Designing a minibinder against Escherichia coli single-stranded DNA-binding protein

The surface this binder covers on Escherichia coli single-stranded DNA-binding protein is a stretch of strands with exposed aromatic side chains, together with a lysine-bearing loop and a short helix that presents a tryptophan. The binder is a helical miniprotein of 86 residues. Every structure and outcome here is a prediction, and none rests on a binding measurement.

Target sequence: MAKITLDTRDLLIVVVEEGDDVIEVNTFSYQEKDKNGEPVFNDDGSKKMVERESRIQKMLLERGRERIEIVVPVNEGQPPYSVGRYLIHPSYFKVNERGAINTARPWDLVFIPLDSKDGKDKL

Starting binder sequence: FEEFLKLLKKELKESDDPDELEDIVLDYFWEIFKGFNTNGTSEEFGYSLERLFDVLYEVKNILKDPELAETLMEKIDEIASGRYNQ

Structure prediction before any mutation:
């Protein structure tokens, strides 16, 4: 197993800043549609609603001099990412049968901690 | 927003590749979802989803793919609510 050293300015880095290690939970709802795309109603004539919660964490994407806020979905049962710096796991990039490199979607992102001391946030 | 959906319809009508159709729809969904999580309201997001779903059913009839709209609607619901990868 080889040890390597990288200059982080040459890498795509994701940062969770202090105060951003929380999951933002918001509610939303929409009217149910049947298989034909028609709106569904309750027996009393009111709209039949699907009620859901979204779960996201905001992070900063750094690329050279760029710092861009990104929205990362966090699945039910997952804790937020701790404060720290991360690399994007290579599984985010996929090669199709023709050899072209494509990216996965934001909900497929997996992050690798850069700091070996990240173990302080493990419980 | 109306021009956003008009562009979506155009792109969907110009494609006949199922994987490309899914990619197009999910890209448009993600822009709506980001808007909700930055400065939108629950009511605006719900309305936007309902309108997006209407477009999917409209295109389904044009492309004669009866399962497209249902499949994508379920996937969008799962992604928006943190249930997709489980």
């Amino acid at each position: 197993m080889a040890k390597i050293t990288l200059d982080t300015r040459d890498l795509l880095i994701v940062v969770v800043e202090e105060g951003d290690d929380v999951i933002e939970v918001n509610t939303f709802s929409y009217q149910e549609k049947d298989k034909n795309g028609e709106p569904v109603f309750n027996d009393d004539g009111s709209k039949k609603m699907v009620e859901r919660e979204s779960r996201i964490q905001k992070m900063l994407l750094e690329r050279g001099r760029e710092r861009i806020e990104i929205v990362v979905p966090v699945n039910e049962g997952q804790p937020p990412y701790s404060v720290g710096r991360y690399l994007i796991h290579p599984s985010y990039f996929k090669v199709n049968e023709r050899g072209a490199i494509n990216t996965a979607r934001p909900w497929d992102l997996v992050f690798i901690p850069l700091d070996s001391k990240d173990g302080k946030d493990k419980l | 927003f109306e021009e956003f959906l008009k562009l979506l319809k155009k792109e969907l009508k110009e494609s006949d590749d199922p994987d490309e159709l899914e990619d197009i729809v999910l890209d448009y969904f993600w822009e709506i979802f980001k808007g909700f999580n930055t400065n939108g309201t629950s009511e605006e997001f719900g309305y936007s989803l309902e309108r997006l779903f209407d477009v999917l059913y409209e295109v389904k009839n044009i492309l004669k793919d009866p399962e497209l709209a249902e499949t994508l609607m379920e996937k969008i619901d799962e992604i928006a609510s943190g249930r997709y990868n489980q």

Each round applies replacements to the binder's running best, initially the starting design, and is compared with it.

What do Asp54Glu, Tyr57His and Ser81Asn do together? They are expected to hurt, and are dropped. Binder Glu54 keeps the salt bridge to target Lys33, and binder Asn81 adds a hydrogen bond to the backbone of target Glu53. However, binder Tyr57 lies along target Lys35, Asn36 and Gly37 and bonds to the Asp34 backbone, whereas the smaller histidine reaches only Gly37. That lost loop coverage may outweigh the gain.

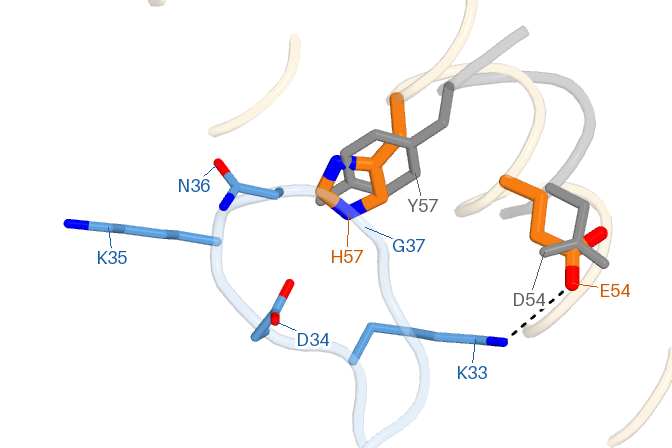
Tyr57His and Asp54Glu beside target Lys33 through Gly37, with old side chains gray, new ones orange and target residues blue. In every panel, a dashed line is a polar contact in that particular model; the text follows the consensus of the predictions, so the two can differ.

How does the design fare with Trp30Leu, Phe36Trp and Asn37Gln, all in its second helix? It comes out about level, so the running best stands. Binder Leu30 keeps target Pro106 and Trp107 but lets go of Val71 and Pro73. Binder Trp36 trades target Phe28 for Ser54, Gln37 picks up target Val71, and the unchanged binder Phe33 loses its packing. Gains and losses may cancel.

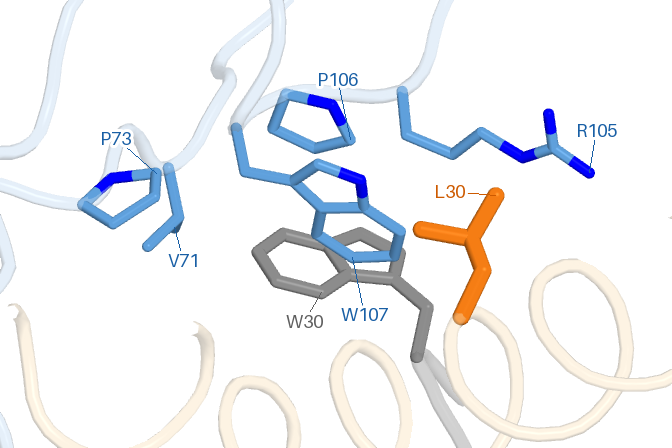
Trp30Leu near target Val71, Pro73, Pro106 and Trp107.

What follows from Asp27Pro, Phe36Tyr and Asn85Asp? The variant is inferior by the score and is set aside. Proline removes binder Asp27's salt bridge to target Arg105 and may distort the second helix, where Asp23 loses its backbone hydrogen bond to that arginine. Binder Tyr36 keeps target Asn26 but loses Phe28, while binder position 85 has little contact to lose.

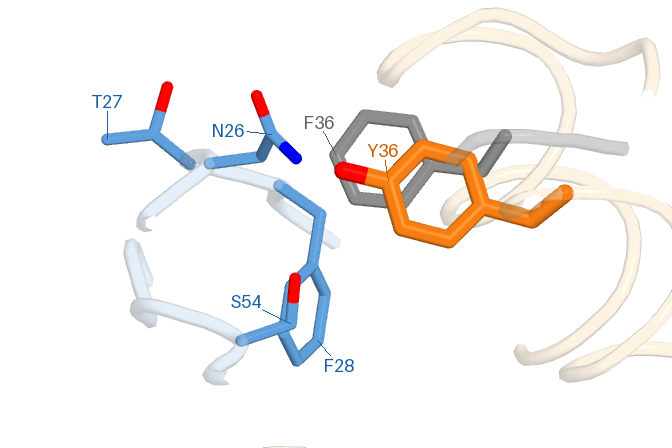
Phe36Tyr near target Asn26, Phe28 and Ser54.

Where do Phe45Leu, Leu49Gly and Arg83Gln lead? They are expected to hurt greatly. In the running best, Phe45 and Leu49 of the third helix cover target Phe28, and Leu49 also meets target Tyr30. The variant cannot be placed reliably on the target. Stripping that hydrophobic cover probably costs more than any relief from removing binder Arg83's charge near target Arg52.

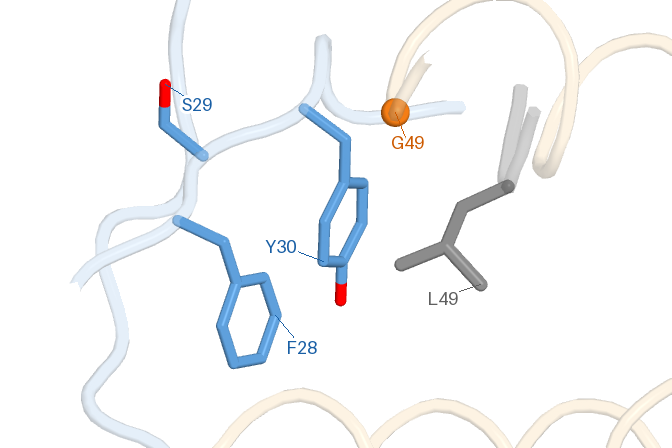
Leu49Gly, overlaid on the earlier design's pose, near target Phe28 and Tyr30.

What about Phe33Tyr, Phe36Leu and Asp77Ala? This design is far inferior by the score, and its position on the target is uncertain. The original phenylalanines rest on target Ser54, Ile56, Asn26 and Phe28. Binder Asp77, in the fifth helix, hydrogen-bonds to target Tyr30 and pairs with Arg52. Alanine can do neither, although the blame cannot be divided among the replacements.

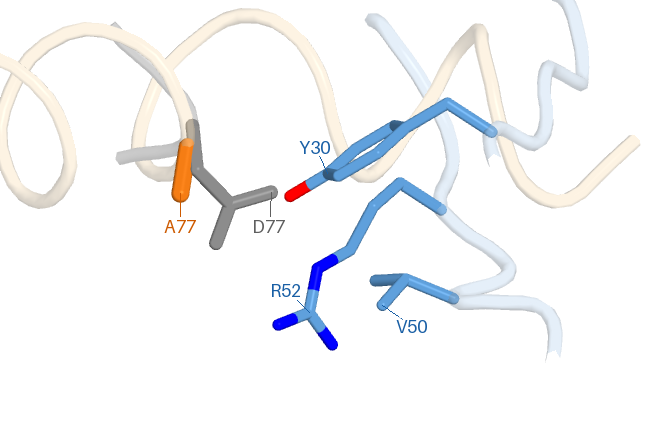
Asp77Ala, overlaid on the earlier design's pose, near target Tyr30 and Arg52.

How do Phe33Leu, Phe36Met and Asp54Leu compare? They are expected to hurt badly, and no dependable complex emerges. The binder gives up aromatic rings lying on the target's strands and the charge that pairs with target Lys33. Hydrophobic character alone seems a poor substitute for that combination.

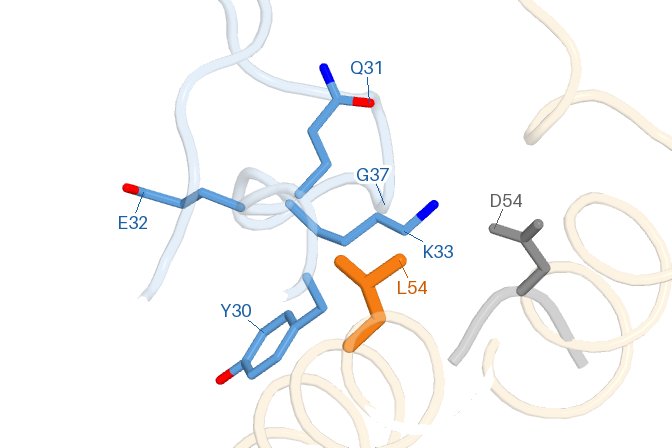
Asp54Leu, overlaid on the earlier design's pose, near target Gln31 and Lys33.

What is the effect of Glu50Asn, Ala80Leu and Gly82Pro? By the score, the result is far inferior, with no trustworthy placement. Binder Glu50 normally lies against target Tyr30 and bonds to the Gln31 backbone, which asparagine may be too short to reach. Leucine may crowd the spot where binder Ala80 meets target Phe28. Proline restricts the loop where binder Gly82 makes a backbone hydrogen bond with target Glu76.

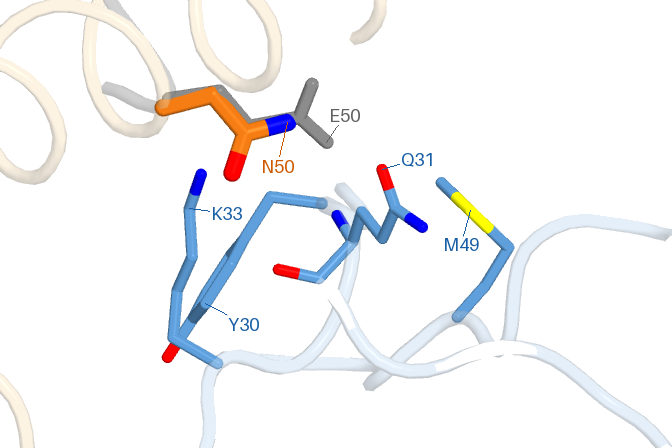
Glu50Asn near target Tyr30, Gln31 and Lys33.

What happens with Leu49Ile, Glu50Tyr and Asp77Tyr? The set is expected to hurt severely, leaving the binding arrangement unresolved. Each original residue touches target Tyr30. Bulky rings in place of the acids, alongside a differently branched side chain, plausibly overfill this site, and tyrosine cannot form the salt bridge to target Arg52.

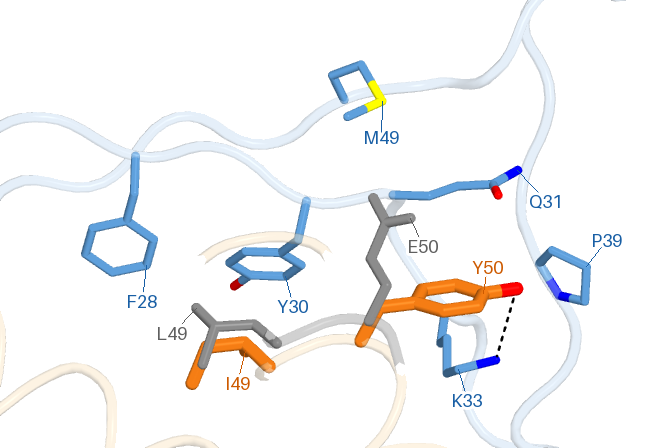
Glu50Tyr and Leu49Ile near target Phe28, Tyr30 and Gln31.

How does the binder respond to Asp27Leu, Phe36Leu and Ile79His? It becomes far inferior by the score, so the starting design remains the running best. No reliable complex is predicted, but the old contacts suggest causes. The binder loses an acid facing target Arg105 and a ring against target Phe28, and puts a more polar group where its Ile79 meets target Trp107.

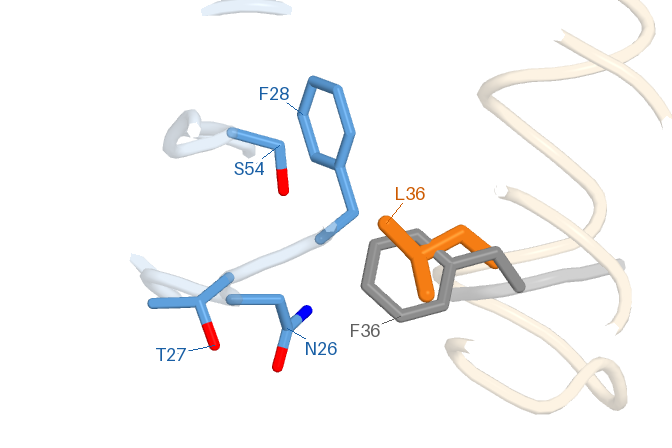
Phe36Leu near target Asn26 and Phe28.

What comes of Lys13Asp, Asn37Gln and Tyr84Trp? They are expected to help, and all are carried forward. Binder Tyr84, in the terminal loop, touches only target Trp107. The larger tryptophan also covers target Pro73, Val74 and Asn75, with hydrogen bonds to Asn75 and the Trp107 backbone. Binder Gln37 keeps target Ile56, adds Val71, and hydrogen-bonds to Asn26, Ser54 and, through its own backbone, Lys58. It lacks those bonds in the second round, so its value may depend on its neighbours. Binder position 13 has no lasting target contact before or after.

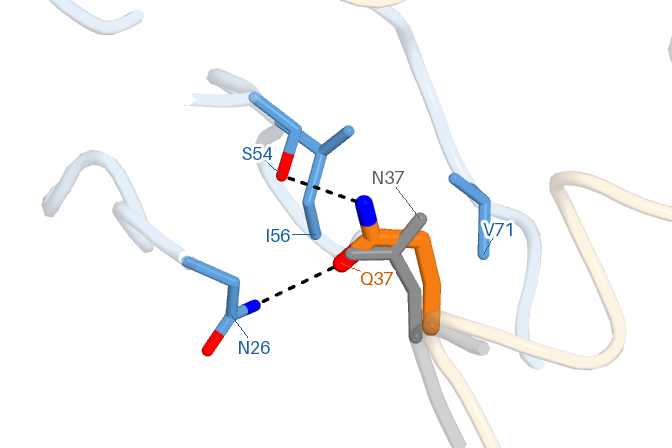
Asn37Gln among target Asn26, Ser54, Ile56 and Val71.

On this new running best, what do Leu26Met, Leu49Ala and Gly82Pro do? They are expected to hurt greatly, and the variant finds no convincing placement. Binder Leu26 ordinarily rests against target Arg105 and Trp107. Alanine removes most of the side chain covering target Phe28 and Tyr30, and proline again constrains the loop beside target Glu76. Any of these changes could contribute.

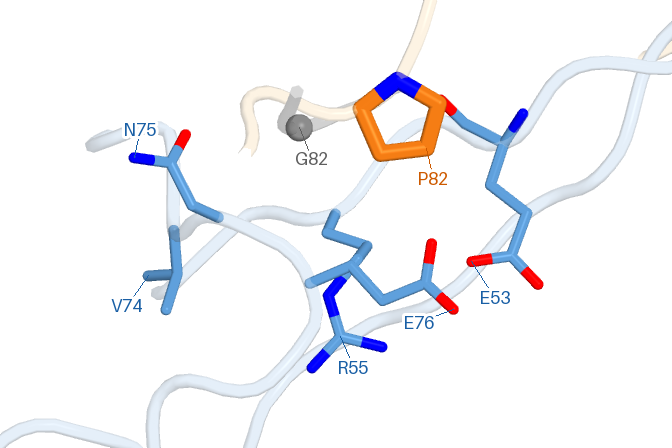
Gly82Pro near target Val74, Asn75 and Glu76.

How do Glu22Leu, Lys75Leu and Ala80Pro turn out? The design is far inferior by the score, with its location on the target undetermined. Binder Glu22 only grazes target Arg105, and binder Lys75 has no consistent partner. Suspicion therefore falls on proline, which could disrupt the fifth helix where it meets target Phe28.

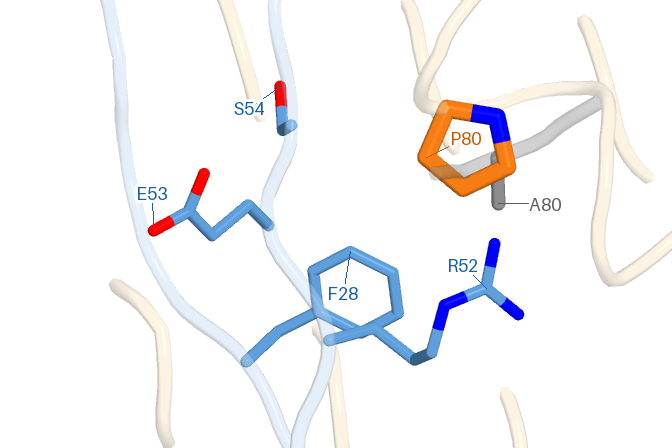
Ala80Pro near target Phe28, Arg52 and Ser54.

What results from Glu22Ala, Tyr57Arg and Asp77Leu? These replacements are expected to hurt substantially. Binder Arg57 bonds to the backbone of target Gly37 but abandons the tyrosine's loop packing and brings positive charge near target Lys33. Binder Leu77 touches target Tyr30 without the former hydrogen bond or the salt bridge to Arg52. Binder Glu50 and Phe53 also slip off that tyrosine, while Ala22 loses only a marginal contact.

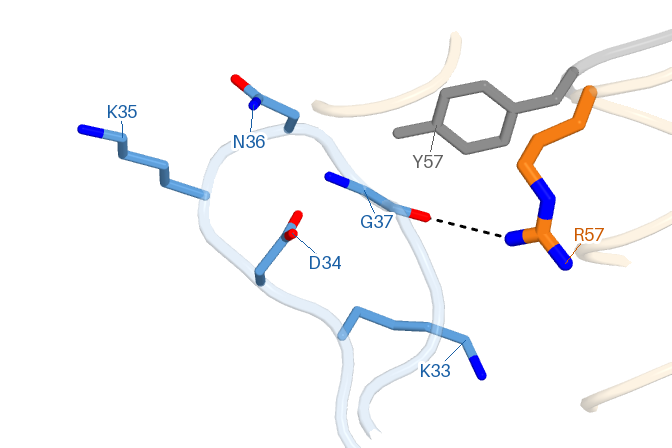
Tyr57Arg beside target Lys33 through Gly37.

Where do Leu26Trp, Phe36Leu and Phe53Glu leave the design? It is far inferior by the score, and the modelled complex is unreliable. Glutamate puts a charge where binder Phe53 lies against target Tyr30 and Lys33, leucine removes a ring beside target Phe28, and tryptophan may crowd target Trp107.

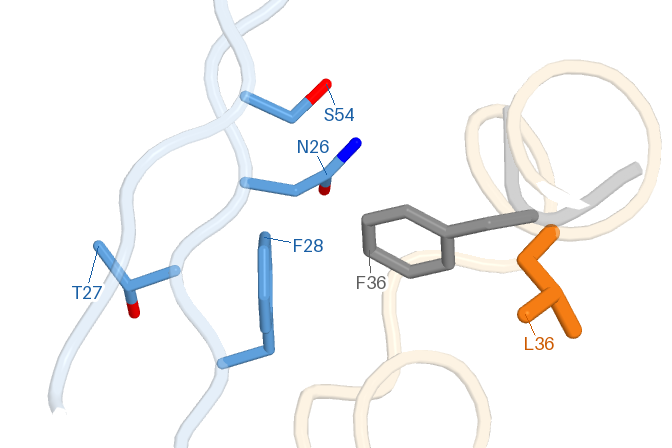
Phe36Leu near target Asn26, Phe28 and Ser54.

What do Lys34Val, Asn39Gly and Glu70Tyr bring? The variant is superior by the score and becomes the running best. Binder Val34 gains hydrophobic contact with target Val71, where lysine has no stable partner. Binder Tyr70 keeps the glutamate's contact with target Lys35 and extends to Asp34. Both additions plausibly contribute, while the contacts reveal no role for binder Gly39.

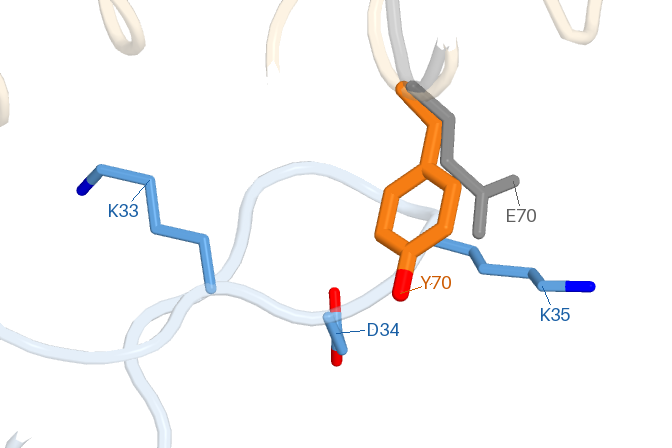
Glu70Tyr near target Lys33, Asp34 and Lys35.

How do Phe36Glu, Glu50Trp and Ala80Val fare? They are expected to hurt greatly, and are discarded. Binder Glu36 loses target Asn26 and Phe28. Binder Trp50 touches target Gln31 and Lys33 but gives up Tyr30 and the bond to the Gln31 backbone. Binder Val80 keeps target Phe28 and adds Ser54 and a backbone bond with Arg55, apparently too little compensation.

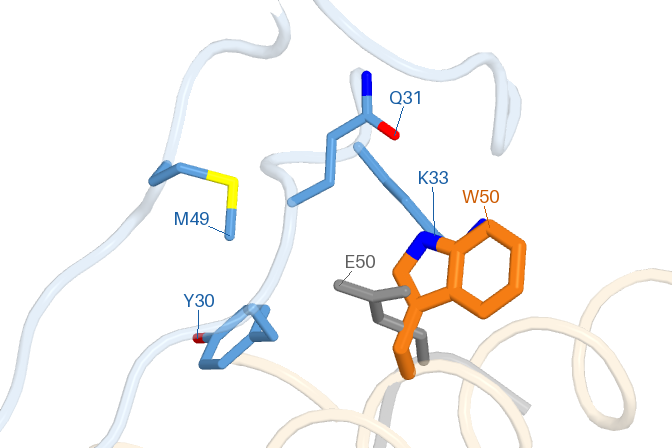
Glu50Trp near target Tyr30, Gln31 and Lys33.

The best design overall carries Lys13Asp, Lys34Val, Asn37Gln, Asn39Gly, Glu70Tyr and Tyr84Trp. It is far superior to the start by the score, and its interface is predicted with confidence.

Final binder sequence: FEEFLKLLKKELDESDDPDELEDIVLDYFWEIFVGFQTGGTSEEFGYSLERLFDVLYEVKNILKDPELAYTLMEKIDEIASGRWNQ

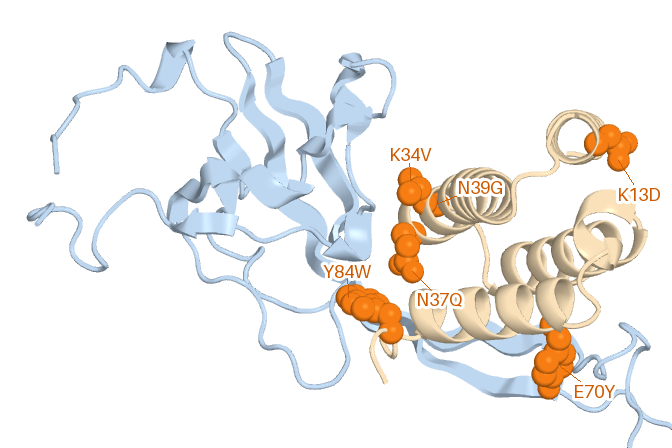
The whole final complex, with the target pale blue, the binder pale orange and side chains that differ from the start as orange spheres.

Because replacements always come in groups, this target's preferences at single positions are inferences. The predictions favor hydrophobic cover over target Phe28 and Tyr30, supplied by binder Phe36, Phe45, Leu49, Phe53 and a small Ala80. They favor another such patch around target Trp107, built from binder Leu26, Trp30, Ile79 and Trp84. Acids at binder positions 54 and 77 complement target Lys33 and Arg52, binder Asp23 pairs with target Arg105, and binder Glu50 reaches the target's Gln31 backbone.

The predicted gains come from extending this core with valine at binder position 34, glutamine at 37 and large aromatics at 70 and 84, while keeping binder Tyr57 on the target's loop. The predictions disfavor designs that shrink the core's hydrophobic side chains, remove the ring at binder position 36, replace the acids at 50 or 77, or put proline in the contacting helices or at position 82.